The target was a DUF4178 domain-containing protein from Rufibacter latericius.

Target sequence: MICLFKEPGYTMNGFEVKEKSILPAQPLEVICPQCKNSIALFTFAQAKSVVCKRCSYLSEVQDGKLVPIQEVDKEKRDPLLPIGSEGRIQGVLYMVVGFLVYKEQNLKYRWREYVLFNPVHGYSFLSEYDGHWTFFRFISDFSIGAKRTLPALYYMDREFKLYNKYRSQVLSARGEFFWHITKDNSQHLEYIAPPTWSPLP

Starting nanobody, numbered sequentially along the chain: EVQLVESGGGLVQTGDSLRLSCAASGSLSSFSVSAWFRQAPGKQRELVARVDSGGSTYYADFAKVRFTISRDTAKQTVYLQMSSLRPEDTAVYYCAVADLNRIYWGQGTQVTVSS

Folding the sequences together gives this model.
Amino acid sequence: MICLFKEPGYTMNGFEVKEKSILPAQPLEVICPQCKNSIALFTFAQAKSVVCKRCSYLSEVQDGKLVPIQEVDKEKRDPLLPIGSEGRIQGVLYMVVGFLVYKEQNLKYRWREYVLFNPVHGYSFLSEYDGHWTFFRFISDFSIGAKRTLPALYYMDREFKLYNKYRSQVLSARGEFFWHITKDNSQHLEYIAPPTWSPLP
Amino acid sequence: EVQLVESGGGLVQTGDSLRLSCAASGSLSSFSVSAWFRQAPGKQRELVARVDSGGSTYYADFAKVRFTISRDTAKQTVYLQMSSLRPEDTAVYYCAVADLNRIYWGQGTQVTVSS
Repeated sequence: MICLFKEPGYTMNGFEVKEKSILPAQPLEVICPQCKNSIALFTFAQAKSVVCKRCSYLSEVQDGKLVPIQEVDKEKRDPLLPIGSEGRIQGVLYMVVGFLVYKEQNLKYRWREYVLFNPVHGYSFLSEYDGHWTFFRFISDFSIGAKRTLPALYYMDREFKLYNKYRSQVLSARGEFFWHITKDNSQHLEYIAPPTWSPLP
Repeated sequence: EVQLVESGGGLVQTGDSLRLSCAASGSLSSFSVSAWFRQAPGKQRELVARVDSGGSTYYADFAKVRFTISRDTAKQTVYLQMSSLRPEDTAVYYCAVADLNRIYWGQGTQVTVSS
């Protein structure tokens, strides 16, 4: 279970393809087992899944090698932020290391998601739908300070009420990921606090 | 500019404990995140653990049970406590700290675990 703060209303004008200044000097080189393309892994050995940019084949990372799983290529949307581009969000320099296209299980609603990486600050997410950008950051202390029932979530002495519940499916992906990508639908629960705005981001 | 100097490495036996220290030449409170990485010969440098200024930690899977990261801002030092060491923990261990703009790396300290 991954817990995230959702921060909508971003405008993405700051990401550029640059030299990869925050990457390891010697990234791990792996070979796609399906098409033999050489793939560089940049996240300091944190990748669990890789989707080959050449053939769209999903592999899992085991002992520094790729174990083939399946093709993930149900929809070909290009990223608006290329893998390898760098940008700042809330002052932190991130690189795009992964890209996914999701759909909602029962609707034709589709969106882009980006896996952002900084070697020391860790991972974050950025999602985009119809020009609207949302930044997501991890809640690192969720398991200590949070109490959850289905209709309510209590965090930092505040009640958050269930706002939205939906399931998503990965239609396509590229790059590297710190979790095991599956074709199964993933459940999402979104909670919102009443508007007393900004005790914490 | 900050300099990071790691110490506490050395040759130890399987099952031993070690504490690595990383002394910062400046104020450690100026950095929002501190981390330890390691690199074995011929392998990619990998994250071991990180800790933020609020004390929240993250550990690689191999480190979750056996290693503890901490920081002492009064001593300007980041620690990595390692226990139940195994030969596969043999590597150069690097300290890193980050502000919003930069990542600063130490020179590394060698840990060698014999069977």

Nothing was measured in a lab: the structures were predicted, and each outcome reflects how a computer model rated the interface.

## Design 1: D99L

The swap D99L, in the binder's CDR3 loop, made the modelled interaction far weaker. D99 had hydrogen-bonded through its backbone to the target's H121, whereas the leucine variant could not be placed reliably on the target. Leucine has the same backbone groups, so that bond alone did not explain the drop. The starting nanobody remained the running best.

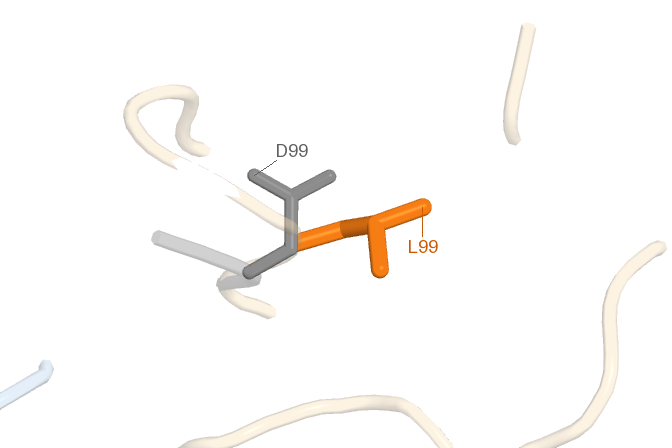
D99L laid onto the earlier design's pose, with the old side chain gray and the new one orange; target residues, otherwise blue, are too distant to be drawn. Dashes in these pictures mark polar contacts in a single prediction; the description keeps to bonds found in a majority of the models.

## Design 2: A98T

One position earlier in CDR3, A98T also gave a much weaker predicted interaction and was dropped. The alanine had rested against the target's V120, and with threonine no dependable binding arrangement emerged. A methyl group probably suited this nonpolar spot better than a larger, branched side chain carrying a hydroxyl.

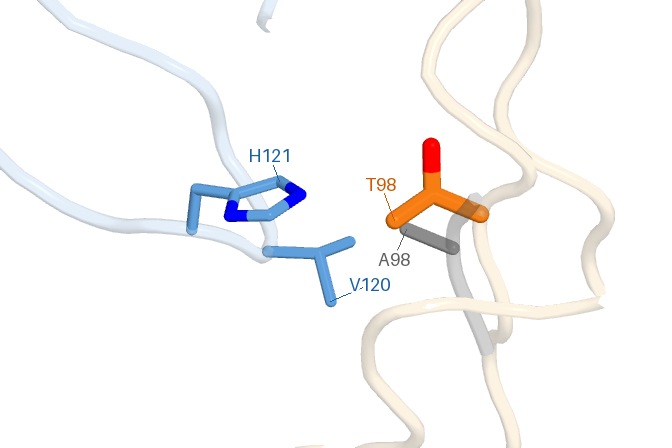
A98T beside target residues V120 and H121.

## Design 3: V97A

With V97A in CDR3, the modelled interaction got stronger, and this design became the running best. Valine had made no consistent contact with the target, and alanine only grazed its V120. Such a light touch hardly explained the gain, though the smaller side chain may have let the base of the loop settle more comfortably.

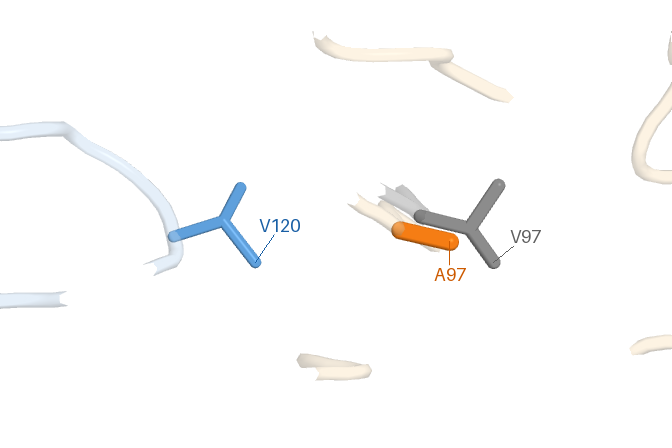
V97A with the target's V120.

## Design 4: D99Y and N101D

Two CDR3 swaps, D99Y and N101D, together strengthened the predicted interaction, and both joined V97A in the running best. The binder's N101 had hydrogen-bonded to the target's R88, and the negatively charged aspartate turned that link into a salt bridge. Meanwhile, position 99 lost its backbone bond to the target's H121, and the binder's L100 eased away from the target's G91. Charge pairing was a plausible source of the gain, but this design could not separate the two swaps.

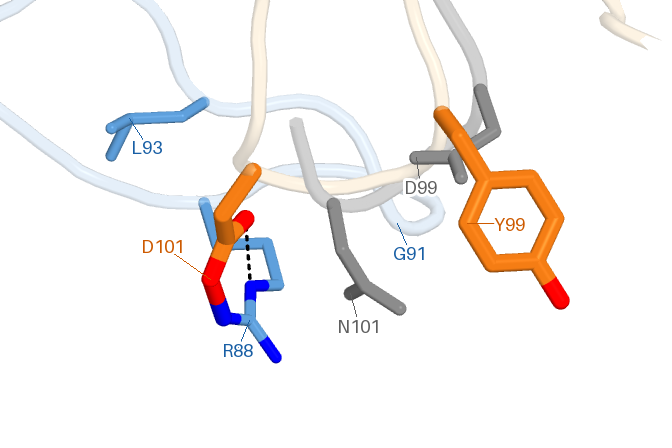
N101D and D99Y with target residues R88, G91 and L93.

## Design 5: A97V

Putting valine back with A97V weakened the modelled interaction, so the running best kept alanine. The faint contact with the target's V120 disappeared, and valine formed no lasting replacement. Alanine had now been preferred both with and without the swaps at 99 and 101, consistent with a benefit from less bulk in this part of CDR3.

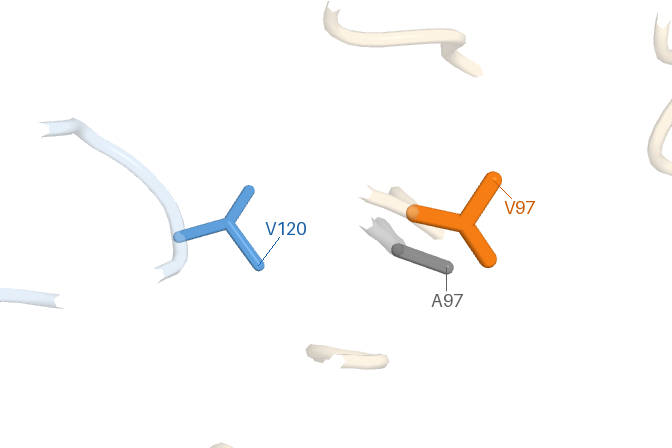
A97V near the target's V120.

## Design 6: R50I

In CDR2, R50I left the predicted interaction far weaker than that of the running best and was discarded. The arginine had lain against the target's H121, while the isoleucine variant had no convincing position on the target. A short, branched hydrocarbon probably could not replace arginine's long reach and polar tip.

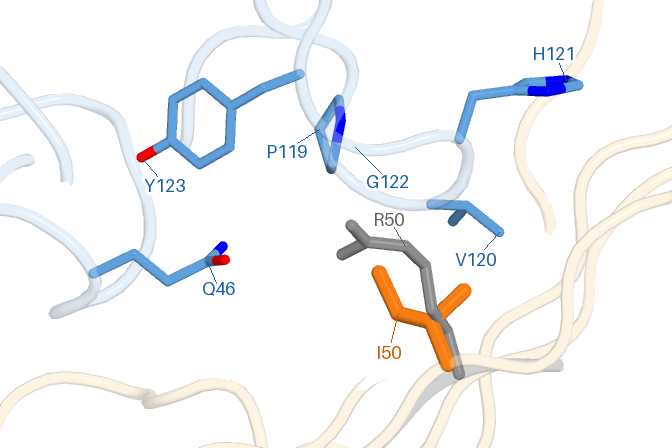
R50I laid onto the earlier design's pose, with target residues Q46 and P119 through Y123.

## Design 7: V33I

The CDR1 swap V33I made little difference to the modelled interaction, and the running best stood. Isoleucine sat against the target's V120 and H121 just as valine had. There seemed to be room for an extra carbon, but nothing to gain from it.

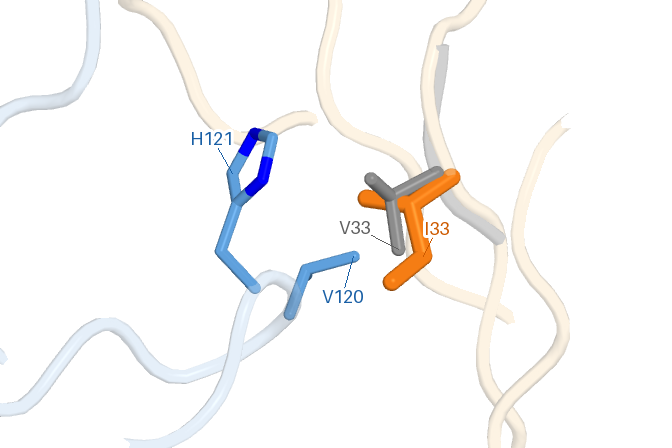
V33I next to target residues V120 and H121.

## Design 8: L100Y

After L100Y in CDR3, the predicted interaction was about as strong as before. Leucine and tyrosine each only brushed the target's G91, so the aromatic ring apparently found little surface to use. Elsewhere, the binder's S56 gained packing and a hydrogen bond with the target's S140, and its D101 settled against the target's R88. These additions brought no net benefit, and the running best kept leucine.

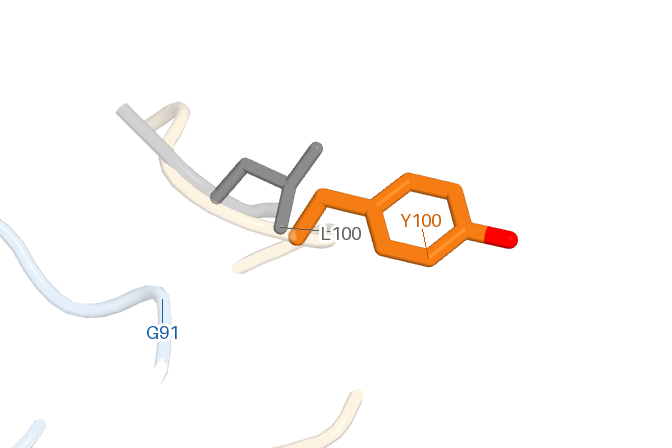
L100Y with the target's G91.

## Design 9: V33S

A stronger modelled interaction followed from V33S in CDR1, and the swap was added to the running best. Serine preserved valine's contacts with the target's V120 and H121 while adding a hydrogen bond to the histidine. The binder's R50 also shifted, leaving H121 to lie against the target's G122 and hydrogen-bond with its Q46.

Since the larger isoleucine had changed little, the likely advantage was a small polar group beside the histidine. The new arrangement of R50 may have contributed too.

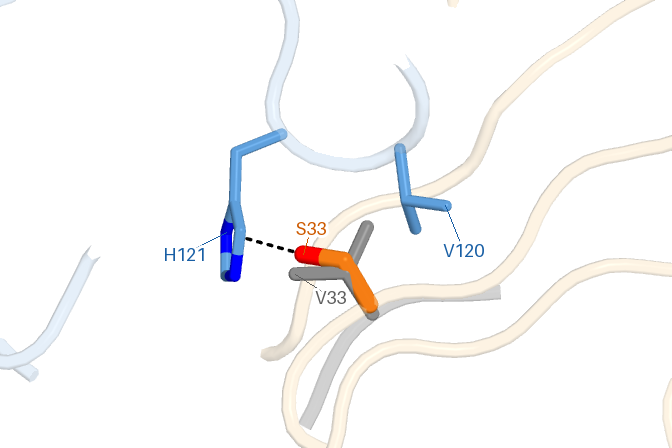
V33S alongside target residues V120 and H121.

## Design 10: L100K and D101S

Combining L100K and D101S in CDR3 left the predicted interaction essentially unchanged, and neither swap was kept. Lysine lost leucine's light touch on the target's G91. Serine gave up the salt bridge but hydrogen-bonded to the target's R88 and to the backbone of G91, while the binder's I103 lost contact with the target's I22. The new hydrogen bonds may have made up for the missing charge pair.

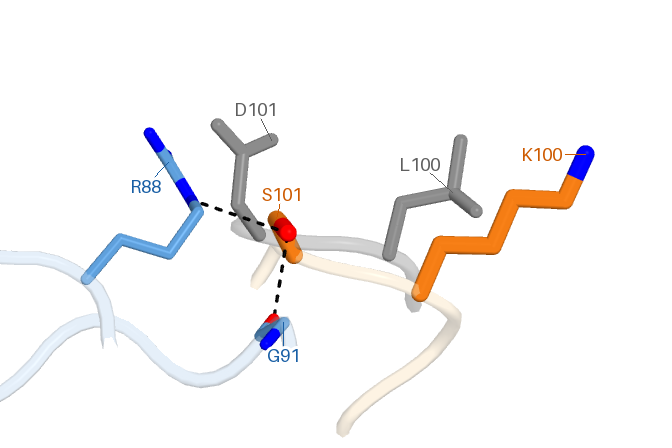
D101S and L100K with target residues R88 and G91.

## Design 11: S33I and A98G

The modelled interaction became far weaker when S33I in CDR1 was paired with A98G in CDR3, so the running best stayed as it was. Isoleucine still met the target's V120 and H121 but lacked serine's hydrogen bond. Alanine had fitted against those same residues, whereas glycine only skimmed V120.

Farther away, the binder's L47 lost its backbone hydrogen bond to the target's F44, and its R50 lost hold of the target's Q46 and G122. New contacts from the binder's Q44 to the target's F44 and A45 did not compensate. Losing a hydroxyl at 33 and a well-placed methyl at 98 could both have mattered, and their shares were not separable.

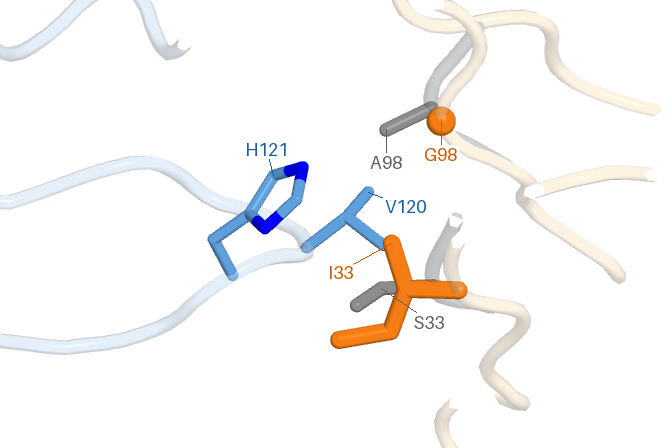
S33I and A98G with target residues V120 and H121.

## Design 12: G54F and D101S

Pairing G54F in CDR2 with D101S in CDR3 produced a predicted interaction level with the running best, which was retained. Like glycine, phenylalanine found no steady partner on the target. Serine replaced the salt bridge with hydrogen bonds, from its own backbone to the target's R88 and to the backbone of the target's G91, and the binder's I103 again parted from the target's I22. This patch appeared to accept a neutral polar residue as well as an acidic one.

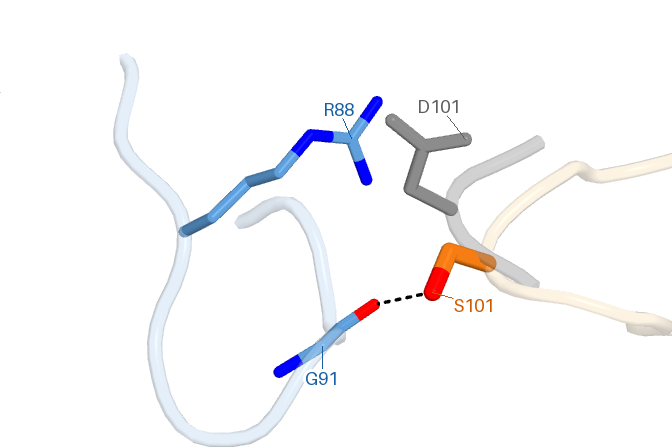
D101S beside target residues R88 and G91.

## Design 13: G54F and L100K

With G54F in CDR2 and L100K in CDR3, the modelled interaction held steady, and neither was carried forward. Phenylalanine just reached the target's P201, where glycine had made no regular contact, and lysine brushed the target's G91 as leucine had. Both positions probably lay at the rim of the interface, where very different side chains could be accommodated.

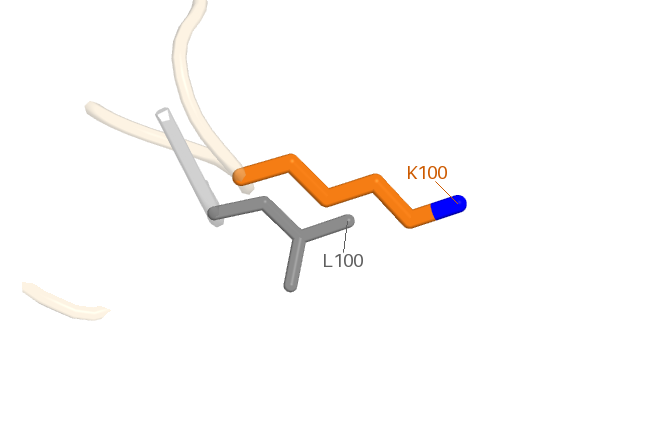
L100K, with no target residue close enough to be drawn.

## Design 14: A96I

At the base of CDR3, A96I sharply weakened the predicted interaction and was set aside. Isoleucine pressed against the target's V120, which alanine had scarcely reached. However, the binder's S33 lost both its contact with V120 and its hydrogen bond to H121, and the backbone bond between the binder's L47 and the target's F44 disappeared. The added bulk seemed to act as a wedge, improving local contact while prying other parts apart.

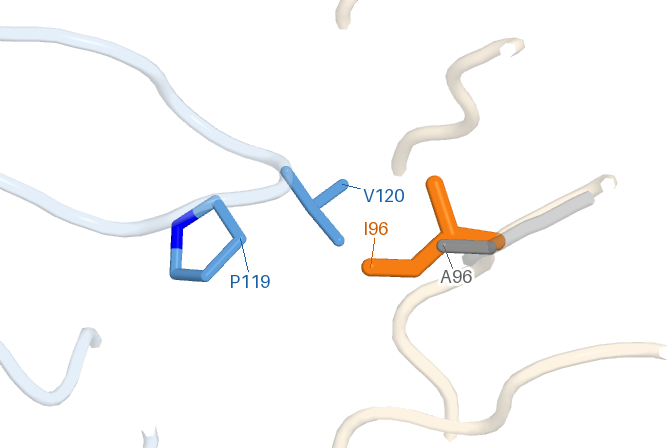
A96I with target residues P119 and V120.

## Design 15: Y99D

Restoring the original CDR3 aspartate with Y99D had no clear effect on the modelled interaction, and tyrosine stayed in the running best. Neither residue engaged the target consistently. The binder's L100 gained closer contact with the target's G91, while its I103 lost contact with the target's I22.

This suggested that N101D had supplied the gain in design 4, although the comparison now included S33. It also left leucine's poor showing at position 99 unexplained, since side chains as different as aspartate and tyrosine were tolerated.

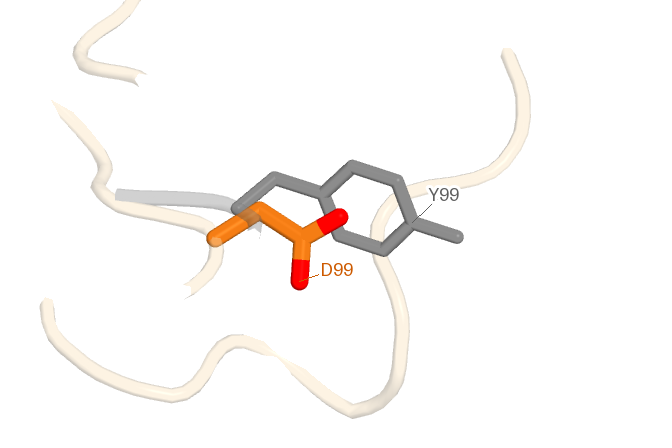
Y99D, with no target residue near enough to show.

## Design 16: S33V and D101S

Together, S33V in CDR1 and D101S in CDR3 made the predicted interaction weaker, and the pair was not adopted. Valine stayed against the target's V120 and H121 without the hydrogen bond, and serine at 101 again traded the salt bridge for hydrogen bonds to the target's R88 and G91. The binder's R50 lost its links to the target's Q46 and G122, and its L47 lost the backbone bond to the target's F44.

Because D101S had been tolerated in two other pairings, and serine had beaten valine at 33 on its own, S33V was the likelier cause.

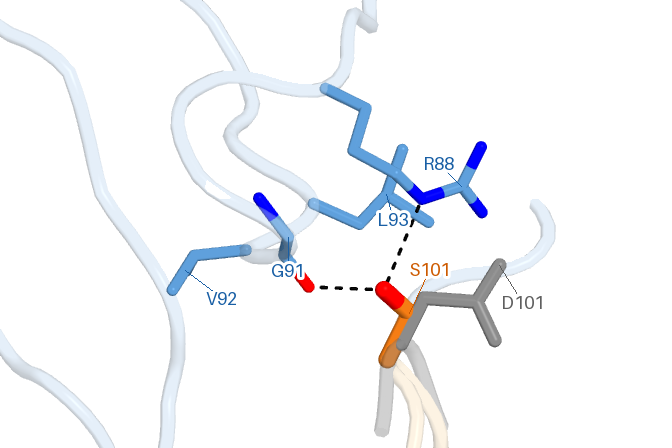
D101S with target residues R88, G91, V92 and L93.

## Design 17: A35L

The CDR1 swap A35L resulted in a far weaker modelled interaction than the running best. Alanine had lightly touched the target's P119 and V120, and with leucine the complex could no longer be predicted with confidence. As at position 96, a light touch from alanine may have marked a gap too narrow for a large side chain.

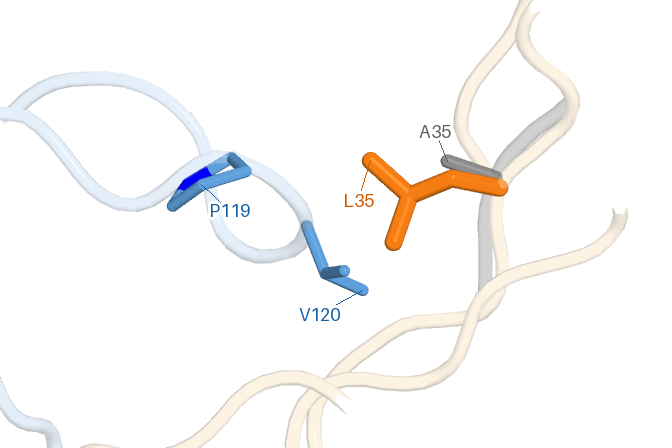
A35L laid onto the earlier design's pose, with target residues P119 and V120.

## What the predictions favored

The best overall was design 9, carrying V33S, V97A, D99Y and N101D. Its modelled interaction was far stronger than the starting nanobody's, although the interface was predicted with only moderate confidence.

Final sequence: EVQLVESGGGLVQTGDSLRLSCAASGSLSSFSSSAWFRQAPGKQRELVARVDSGGSTYYADFAKVRFTISRDTAKQTVYLQMSSLRPEDTAVYYCAAAYLDRIYWGQGTQVTVSS

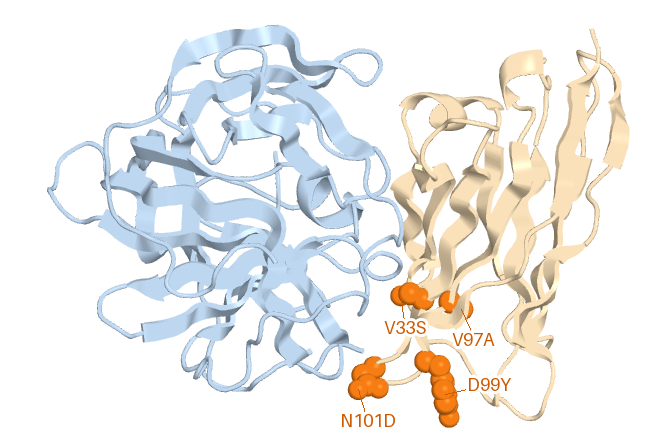
The whole final complex, with the target pale blue, the binder pale orange and the side chains that differ from the start as orange spheres.

Much of the predicted interface came from the binder's framework, which was never varied. Its F37, R45 and W105 gathered around the target's F44, and its L47 hydrogen-bonded to that residue's backbone. The binder's D61 paired with the target's K48. In the loops, the equally untested S56 bonded to the target's S140, and I103 covered the target's I22, P119 and V120.

The clearest preferences concerned the target's loop from P119 to G122. Around it, the predictions favored small binder side chains: alanine at 35, 96, 97 and 98, and at 33 a serine able to hydrogen-bond with H121. They also favored keeping the long, polar arginine at binder position 50. Opposite the target's R88, position 101 did well with aspartate, and serine appeared to be a workable alternative.

Binder positions 54 and 100 tolerated the swaps tried without benefiting, and 99 accepted aspartate or tyrosine. The changes to avoid, by these predictions, were leucine at 99, isoleucine at 50 and added bulk at 35, 96, 97 or 98, where small residues seemed to leave room for the target's loop around V120.